The starting design was a 70-residue minibinder that rested its first and third helices against a largely helical patch of its target, a GrpB family protein from the Bacteroidota/Chlorobiota group. All structures and outcomes described here were predicted by computation, and none was measured.

Target sequence: MLIKKYTTNWITNFIELNREIEKGLNGIECQIEHVGSTSIPNLDSKAIIDIDIIYESESEFEKIKSGLIKIGYYHNGNQGLEKREVFKRNRESSHCVLDTITHHLYVCLTNSKPLERHILMRNFLRKNDWARLKYQEMKYELAEKANQNKKLYAELKELNVNVFIDDIIEKEKTNLQRKSNTRKI

Starting binder sequence: MSRDERFEIEKKIVKEIAKANAAAGGGLSKKEREKLIKKLAKKYGVSEKLARKLMAAARDQLGLNDVMKD

Folding the sequences together gives this model.
């Protein structure tokens, strides 16, 4: 079955991946975020750990890229999303953590649109049970419609879920705007 | 104890903390957290200070501290 019950193993999986990535970055201070569905408590999903590394300058990006290459990643471009660079495991790599725990690694410019989408979606779903439960229902319905086919599920998700996600991101932006204005007063 | 052995112990502690907080529907109460901190410190032979640090880290990872932020 494509959709798995939430497990706190996903937290420890991220912790393991983060430790190995930080070793490769060797003293480069950058934010590393657990994003996507596995970062949301009590949300059933595919068991894939999504990770965003955040950079603030091109020189910082080059340092991050060099560190990731040393631990067996390669730069796979932005795949059509500006300021979100995709890194994948080399086929020849055999790392006991990085090549065992299924994950997606992105390196995102701070304040970029793709990073904002990841963070706002995560934060809203963490705070709003109604949204998390609705999103979970959509996942199970689409997985069933796809007959548990991974590729078709991904396609159906793209067609049916983006409007919902856009809506909750706008709600999260509005909530943050209100909090900022209230504190200034 | 090696760095790897310490990491494995800390990871086990974080996992137990995360399970308890996730099961509690909105996280453990302050009283429940203190009880679990003492239990885990004894079970794994670590200080209560470390267990308390790991409780805070696990709750942050679950997004529970964000609800109580500020």
């Amino acid at each position: 079955m494509l959709i798995k019950k939430y497990t706190t193993n996903w937290i420890t999986n991220f912790i393991e991946l983060n430790r190995e990535i930080e070793k490769g970055l060797n003293g480069i201070e950058c934010q590393i975020e657990h994003v996507g569905s596995t970062s949301i408590p009590n949300l059933d999903s595919k068991a894939i750990i999504d990770i965003d590394i955040i950079y603030e300058s091109e020189s910082e990006f080059e340092k991050i890229k060099s560190g990731l290459i040393k631990i067996g990643y390669y730069h796979n471009g932005n795949q059509g999303l500006e300021k979100r660079e995709v890194f994948k495991r080399n086929r020849e790599s055999s790392h006991c953590v990085l090549d065992t725990i299924t994950h997606h690694l992105y390196v995102c410019l701070t304040n970029s649109k793709p990073l904002e989408r990841h963070i706002l979606m995560r934060n809203f779903l963490r705070k709003n049970d109604w949204a998390r439960l609705k999103y979970q229902e959509m996942k199970y319905e689409l997985a069933e419609k796809a007959n548990q086919n991974k590729k078709l599920y991904a396609e159906l998700k793209e067609l049916n879920v983006n409007v919902f996600i856009d809506d909750i991101i706008e709600k999260e932006k509005t909530n943050l705007q209100r909090k900022s204005n209230t504190r200034k007063i | 104890m090696s760095r790897d052995e310490r990491f494995e112990i800390e990871k086990k502690i974080v996992k137990e903390i995360a399970k308890a907080n996730a099961a509690a529907g909105g996280g453990l109460s302050k009283k429940e957290r203190e009880k679990l901190i003492k239990k885990l410190a004894k079970k794994y032979g670590v200080s209560e200070k470390l267990a308390r640090k790991l409780m805070a880290a696990a709750r942050d990872q679950l997004g529970l501290n964000d609800v109580m932020k500020d």

On binder helix 1, D4 and K11 formed salt bridges with target R19 and E16, respectively. Between them, F7 lay across target I15, E16 and R19, and V14 also met target I15. Further along, binder K15 hydrogen-bonded to target N9, while A18 and K19 leaned on target T8. From helix 3, Q61 touched target F14 and made a backbone hydrogen bond with target R126, and L62 sat against target I11 and P41. Each variant below carried mutations in the binder and was compared with its parent, the best design up to that point.

K15T left the ranking essentially unchanged. The lysine had bonded to target N9 and rested on T12, whereas the threonine hydrogen-bonded to T12 itself. One polar contact seems to have stood in for another, and the parent was kept.

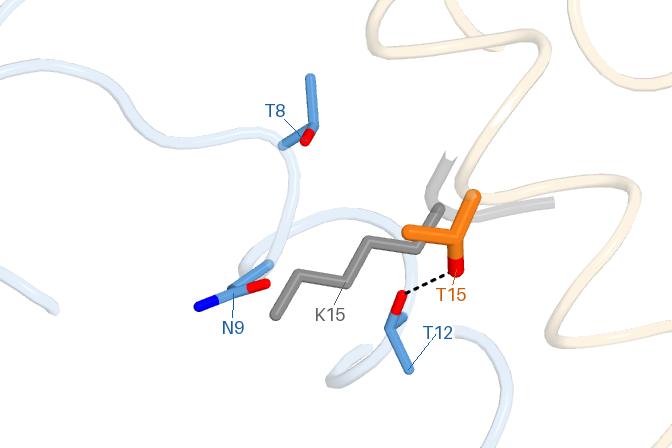
K15T beside target T8, N9 and T12, with the old side chain in gray, the new one in orange and target residues in blue. Throughout, dashed lines are the polar contacts of just the one model drawn; the text goes by what most predictions agree on, which may be fewer bonds.

The double mutation F7D/K11Y ranked lower and was dropped. In the parent, these positions covered target T12, I15, E16 and R19, but the variant could not be placed reliably. Losing the phenylalanine ring or the salt bridge to target E16 could each have been responsible.

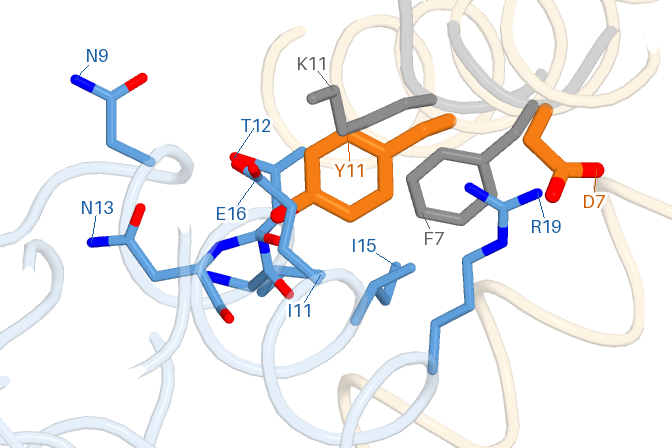
F7D and K11Y laid onto the parent's pose, near target T12, I15, E16 and R19.

With L62F, predicted affinity increased greatly. The leucine had touched target I11 and P41. The phenylalanine kept I11 and reached F14 and I15, while binder L64 gained contacts with target I11 and P41. The larger ring probably buried more of this hydrophobic surface, and the variant became the parent.

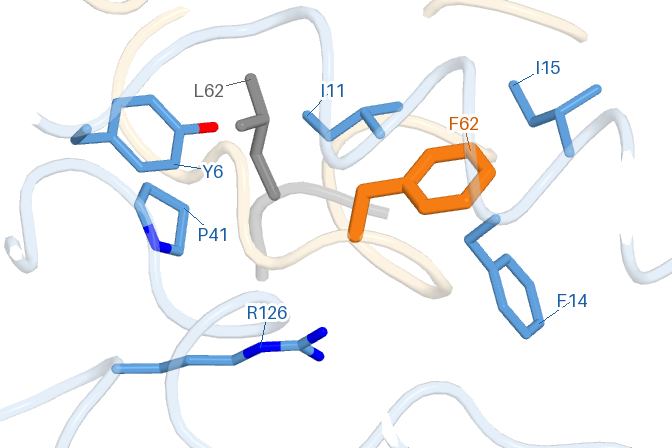
L62F among target Y6, I11, F14, I15, P41 and R126.

F7Y together with F62D was far inferior by the score. No dependable pose remained to show what became of either ring's contacts. A carboxylate facing nonpolar target I11, F14 and I15 would plausibly be costly, although its effect was not separated from that of the hydroxyl added at binder position 7.

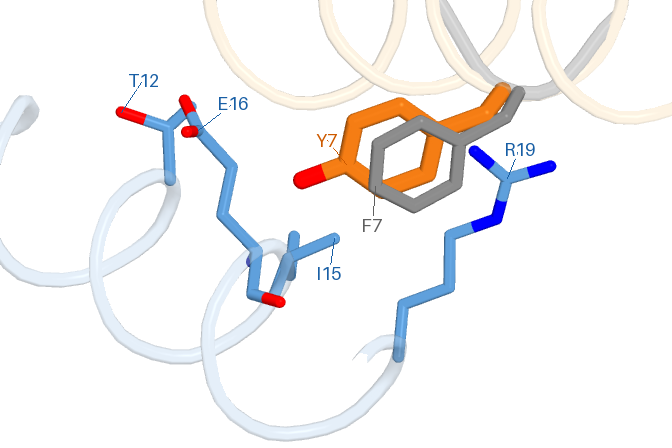
F7Y superimposed on the parent's pose, with target T12, I15, E16 and R19.

A18H was predicted to diminish binding sharply. The alanine had fitted against target T8, and with histidine the binder's placement became uncertain. This suggested that the helix passed too close to the target to admit a ring.

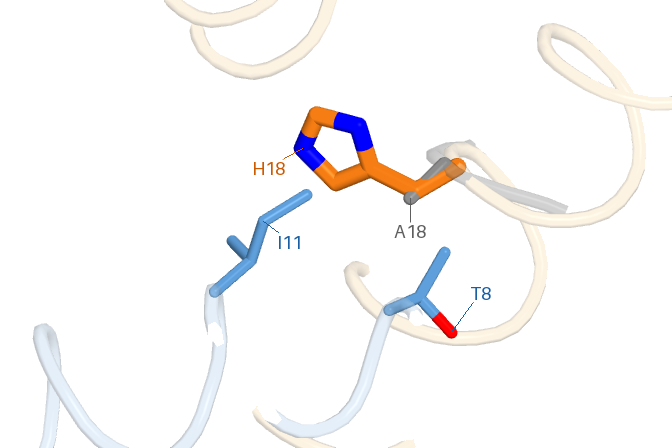
A18H next to target T8 and I11.

K19D ranked higher and was carried forward with L62F. Where the lysine had merely leaned on target T8, the aspartate hydrogen-bonded to it. Binder K15 also moved its hydrogen bond from target N9 to T8, while still touching N9. A short carboxylate is a good acceptor for a threonine hydroxyl, and the added bonding around T8 may explain the gain.

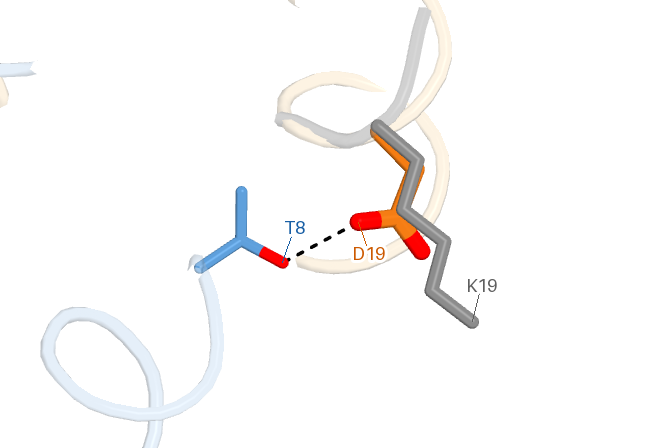
K19D and target T8.

Predicted affinity decreased steeply with A18N. The alanine's contact with target T8 gave way to a complex with no well-defined arrangement. Asparagine can hydrogen-bond to threonine, yet it fared as poorly as histidine, so lack of room was the likely problem for both.

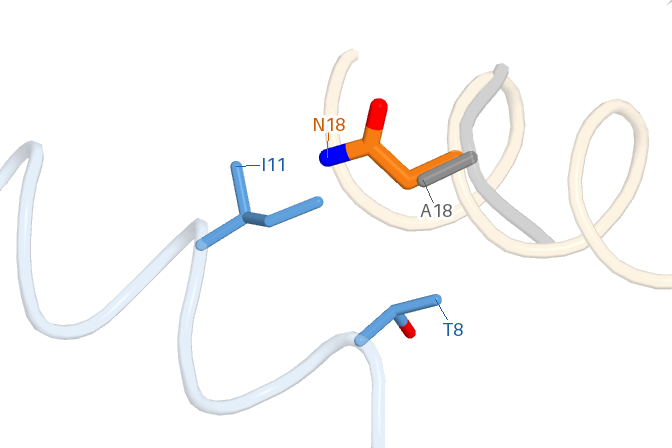
A18N alongside target T8 and I11.

A57F scored about level with the parent and was not retained. The alanine, on helix 3, had no consistent contact, whereas the phenylalanine reached target I15. Binder F7 and F62 already met that residue, perhaps leaving little surface for another ring to bury.

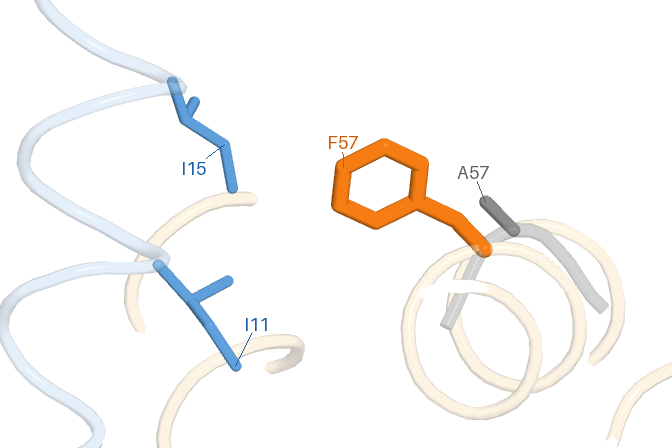
A57F near target I11 and I15.

G63D, in the loop after helix 3, was inferior by the score. The glycine had only grazed target P41 and R126, and the aspartate found no lasting partner. The binder shifted: its R3 gained a backbone hydrogen bond with target R19, but F62 lost target F14 and I15, and K11 also came away from I15. Glycine may have permitted a backbone turn that seated the neighboring ring.

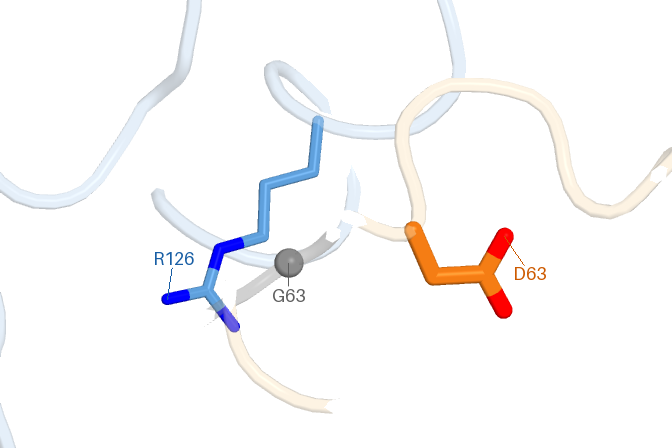
G63D with target R126.

The K11R/K15Q variant ranked far lower. It adopted a different pose, in which R11 touched target N9 in place of the lysine's contacts with T12 and I15 and its salt bridge to E16. Binder Q15 still hydrogen-bonded to target T8 but no longer lay along T8, N9 and T12. Either mutation could have caused the rearrangement, and preserving the charge at position 11 did not preserve the salt bridge.

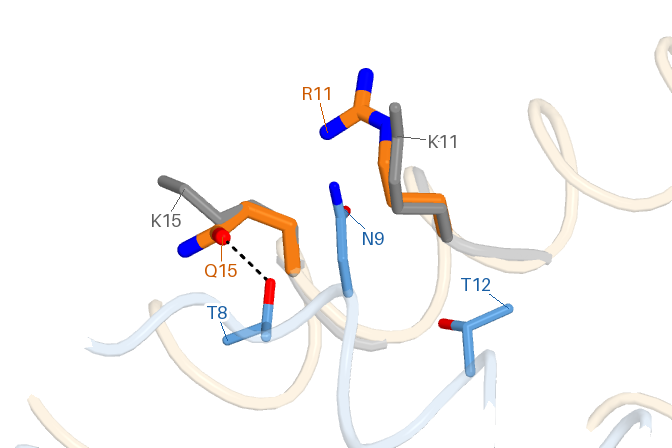
K11R and K15Q by target T8, N9 and T12, with the parent binder laid onto the new pose.

F62Y made no appreciable difference to predicted affinity. Tyrosine covered target I11, F14 and I15 just as phenylalanine had, which suggested that the ring was the useful feature. A new hydrogen bond from binder N65 to the backbone of target R126 brought no evident benefit, and the parent kept F62.

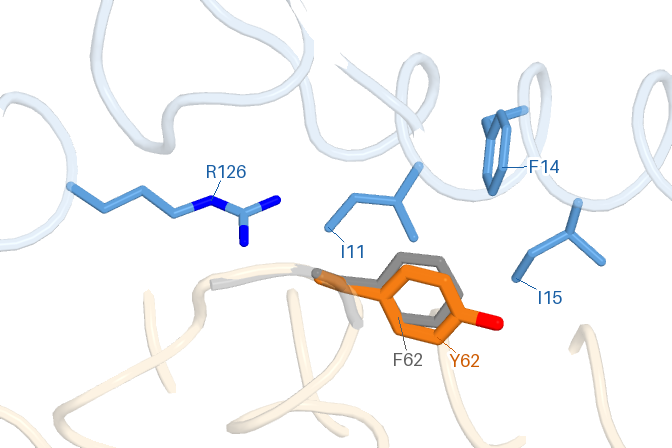
F62Y against target I11, F14, I15 and R126.

Combining F7N with G63W was predicted to diminish binding greatly, and yielded no trustworthy pose. The pair removed the ring spanning target I15, E16 and R19 and put a bulky residue in place of the loop glycine near target P41 and R126. Both changes may have contributed.

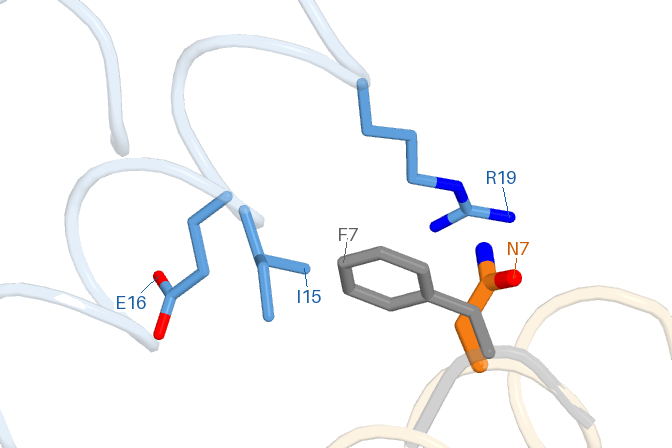
F7N overlaid on the parent's pose, with target I15, E16 and R19.

R3W with F7E ranked far below the parent. Binder R3 had only brushed target R19, whereas F7 lay across I15, E16 and R19, and the variant's position could not be established. Glutamate would bring a negative charge near target E16 while giving up hydrophobic contact, but harm from the tryptophan could not be excluded.

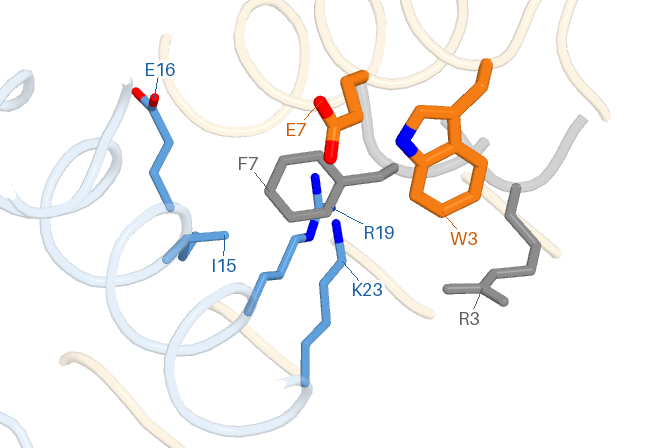
R3W and F7E with target I15, E16, R19 and K23.

For K15N/G63Q, predicted affinity decreased markedly, and the modelled placement was unreliable. Asparagine may have been too short to follow the lysine along target T8, N9 and T12, and glutamine may have constrained the loop that glycine left flexible. The two effects were not distinguished.

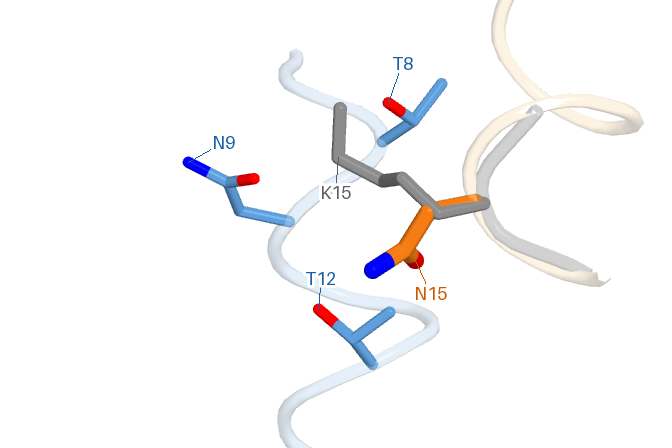
K15N placed on the parent's pose, beside target T8, N9 and T12.

D4L proved far inferior by the score. The salt bridge to target R19 disappeared, and the leucine made no stable contact in return. As the binder shifted, F7 slid from target I15 and R19 toward T12, K11 lost target I15, and R3 met target C96. Binder E10 also came close to the like-charged target E16. The aspartate therefore appeared to hold this end of helix 1 in register.

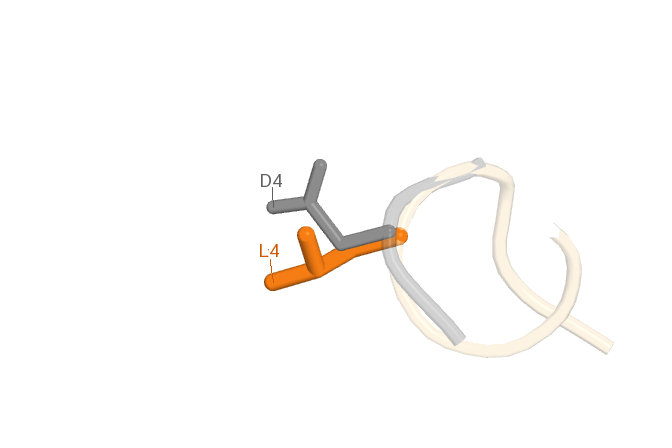
D4L with the parent binder laid onto the new pose and no target residue close enough to be drawn.

G63S ranked lower than the parent. Serine did not keep the glycine's faint contacts with target P41 and R126, and the pose shifted as it had with aspartate, taking F62 off target F14 and I15 and K11 off I15. That a small, neutral residue did this too pointed to backbone geometry rather than charge.

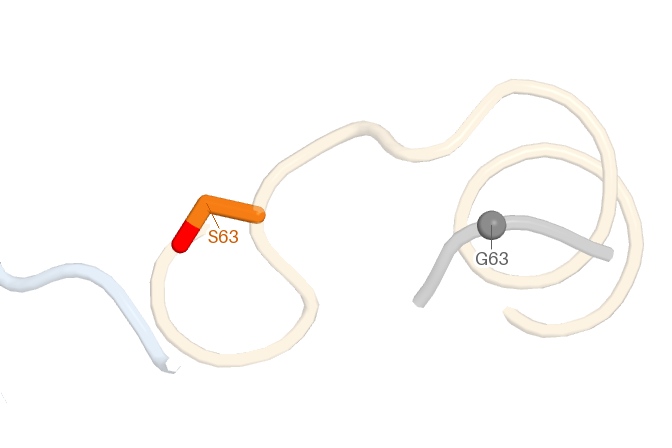
G63S with the parent binder superimposed on the new pose, where no target residue lies near enough to be shown.

A22L combined with F62L was predicted to boost binding, and both mutations were kept. The alanine had made no consistent contact, but L22 extended the footprint of helix 1 to target Y6 and N42. Binder L62 returned to target I11 and P41, giving up F14 and I15. Meanwhile, Q61 picked up target I11 and F14, and K11 lost target T12 and I15. Since phenylalanine had earlier ranked far above leucine at position 62, the new L22 contacts were a plausible source of the gain, although A22L was never tested alone.

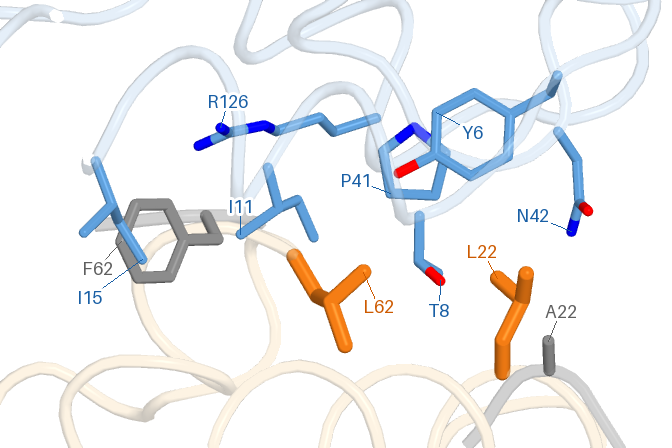
A22L and F62L among target Y6, I11, I15, P41 and N42.

This last variant was the best overall and ranked far higher than the starting design. With position 62 back to leucine, it differed from the start only by K19D and A22L, and its interface was predicted with confidence.

Final binder sequence: MSRDERFEIEKKIVKEIADANLAAGGGLSKKEREKLIKKLAKKYGVSEKLARKLMAAARDQLGLNDVMKD

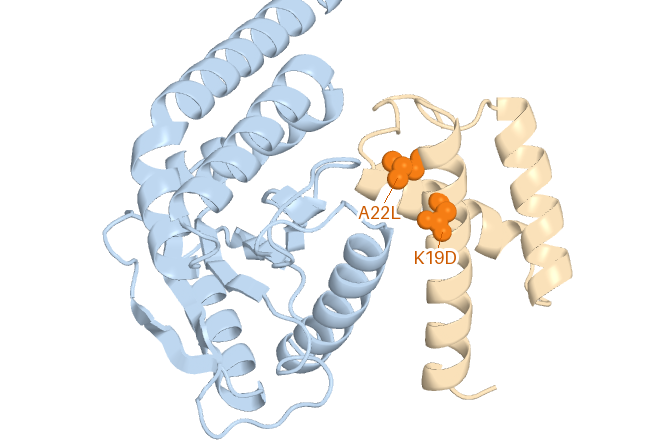
The whole final complex, with the target in pale blue, the binder in pale orange and the side chains changed by K19D and A22L as orange spheres.

Taken together, the predictions favored a binder helix held by complementary charges, with D4 facing target R19 and K11 facing target E16. Between them they favored F7 over target I15, although that ring was only ever replaced alongside another mutation. Around target T8, they preferred a small alanine at binder position 18 and a hydrogen-bonding aspartate at 19, while position 15 accepted lysine or threonine. Position 62 called for a hydrophobic side chain against target I11. With alanine at 22, an aromatic ring served best there, but the top design paired L62 with L22 on target Y6 and N42, and the combination of L22 with F62 went untested. The changes to avoid, by these predictions, were removing the acid at position 4, enlarging position 18 and replacing the loop glycine at 63, and, on the weaker evidence of double mutations, putting small polar or acidic residues at 7 or an acid at 62.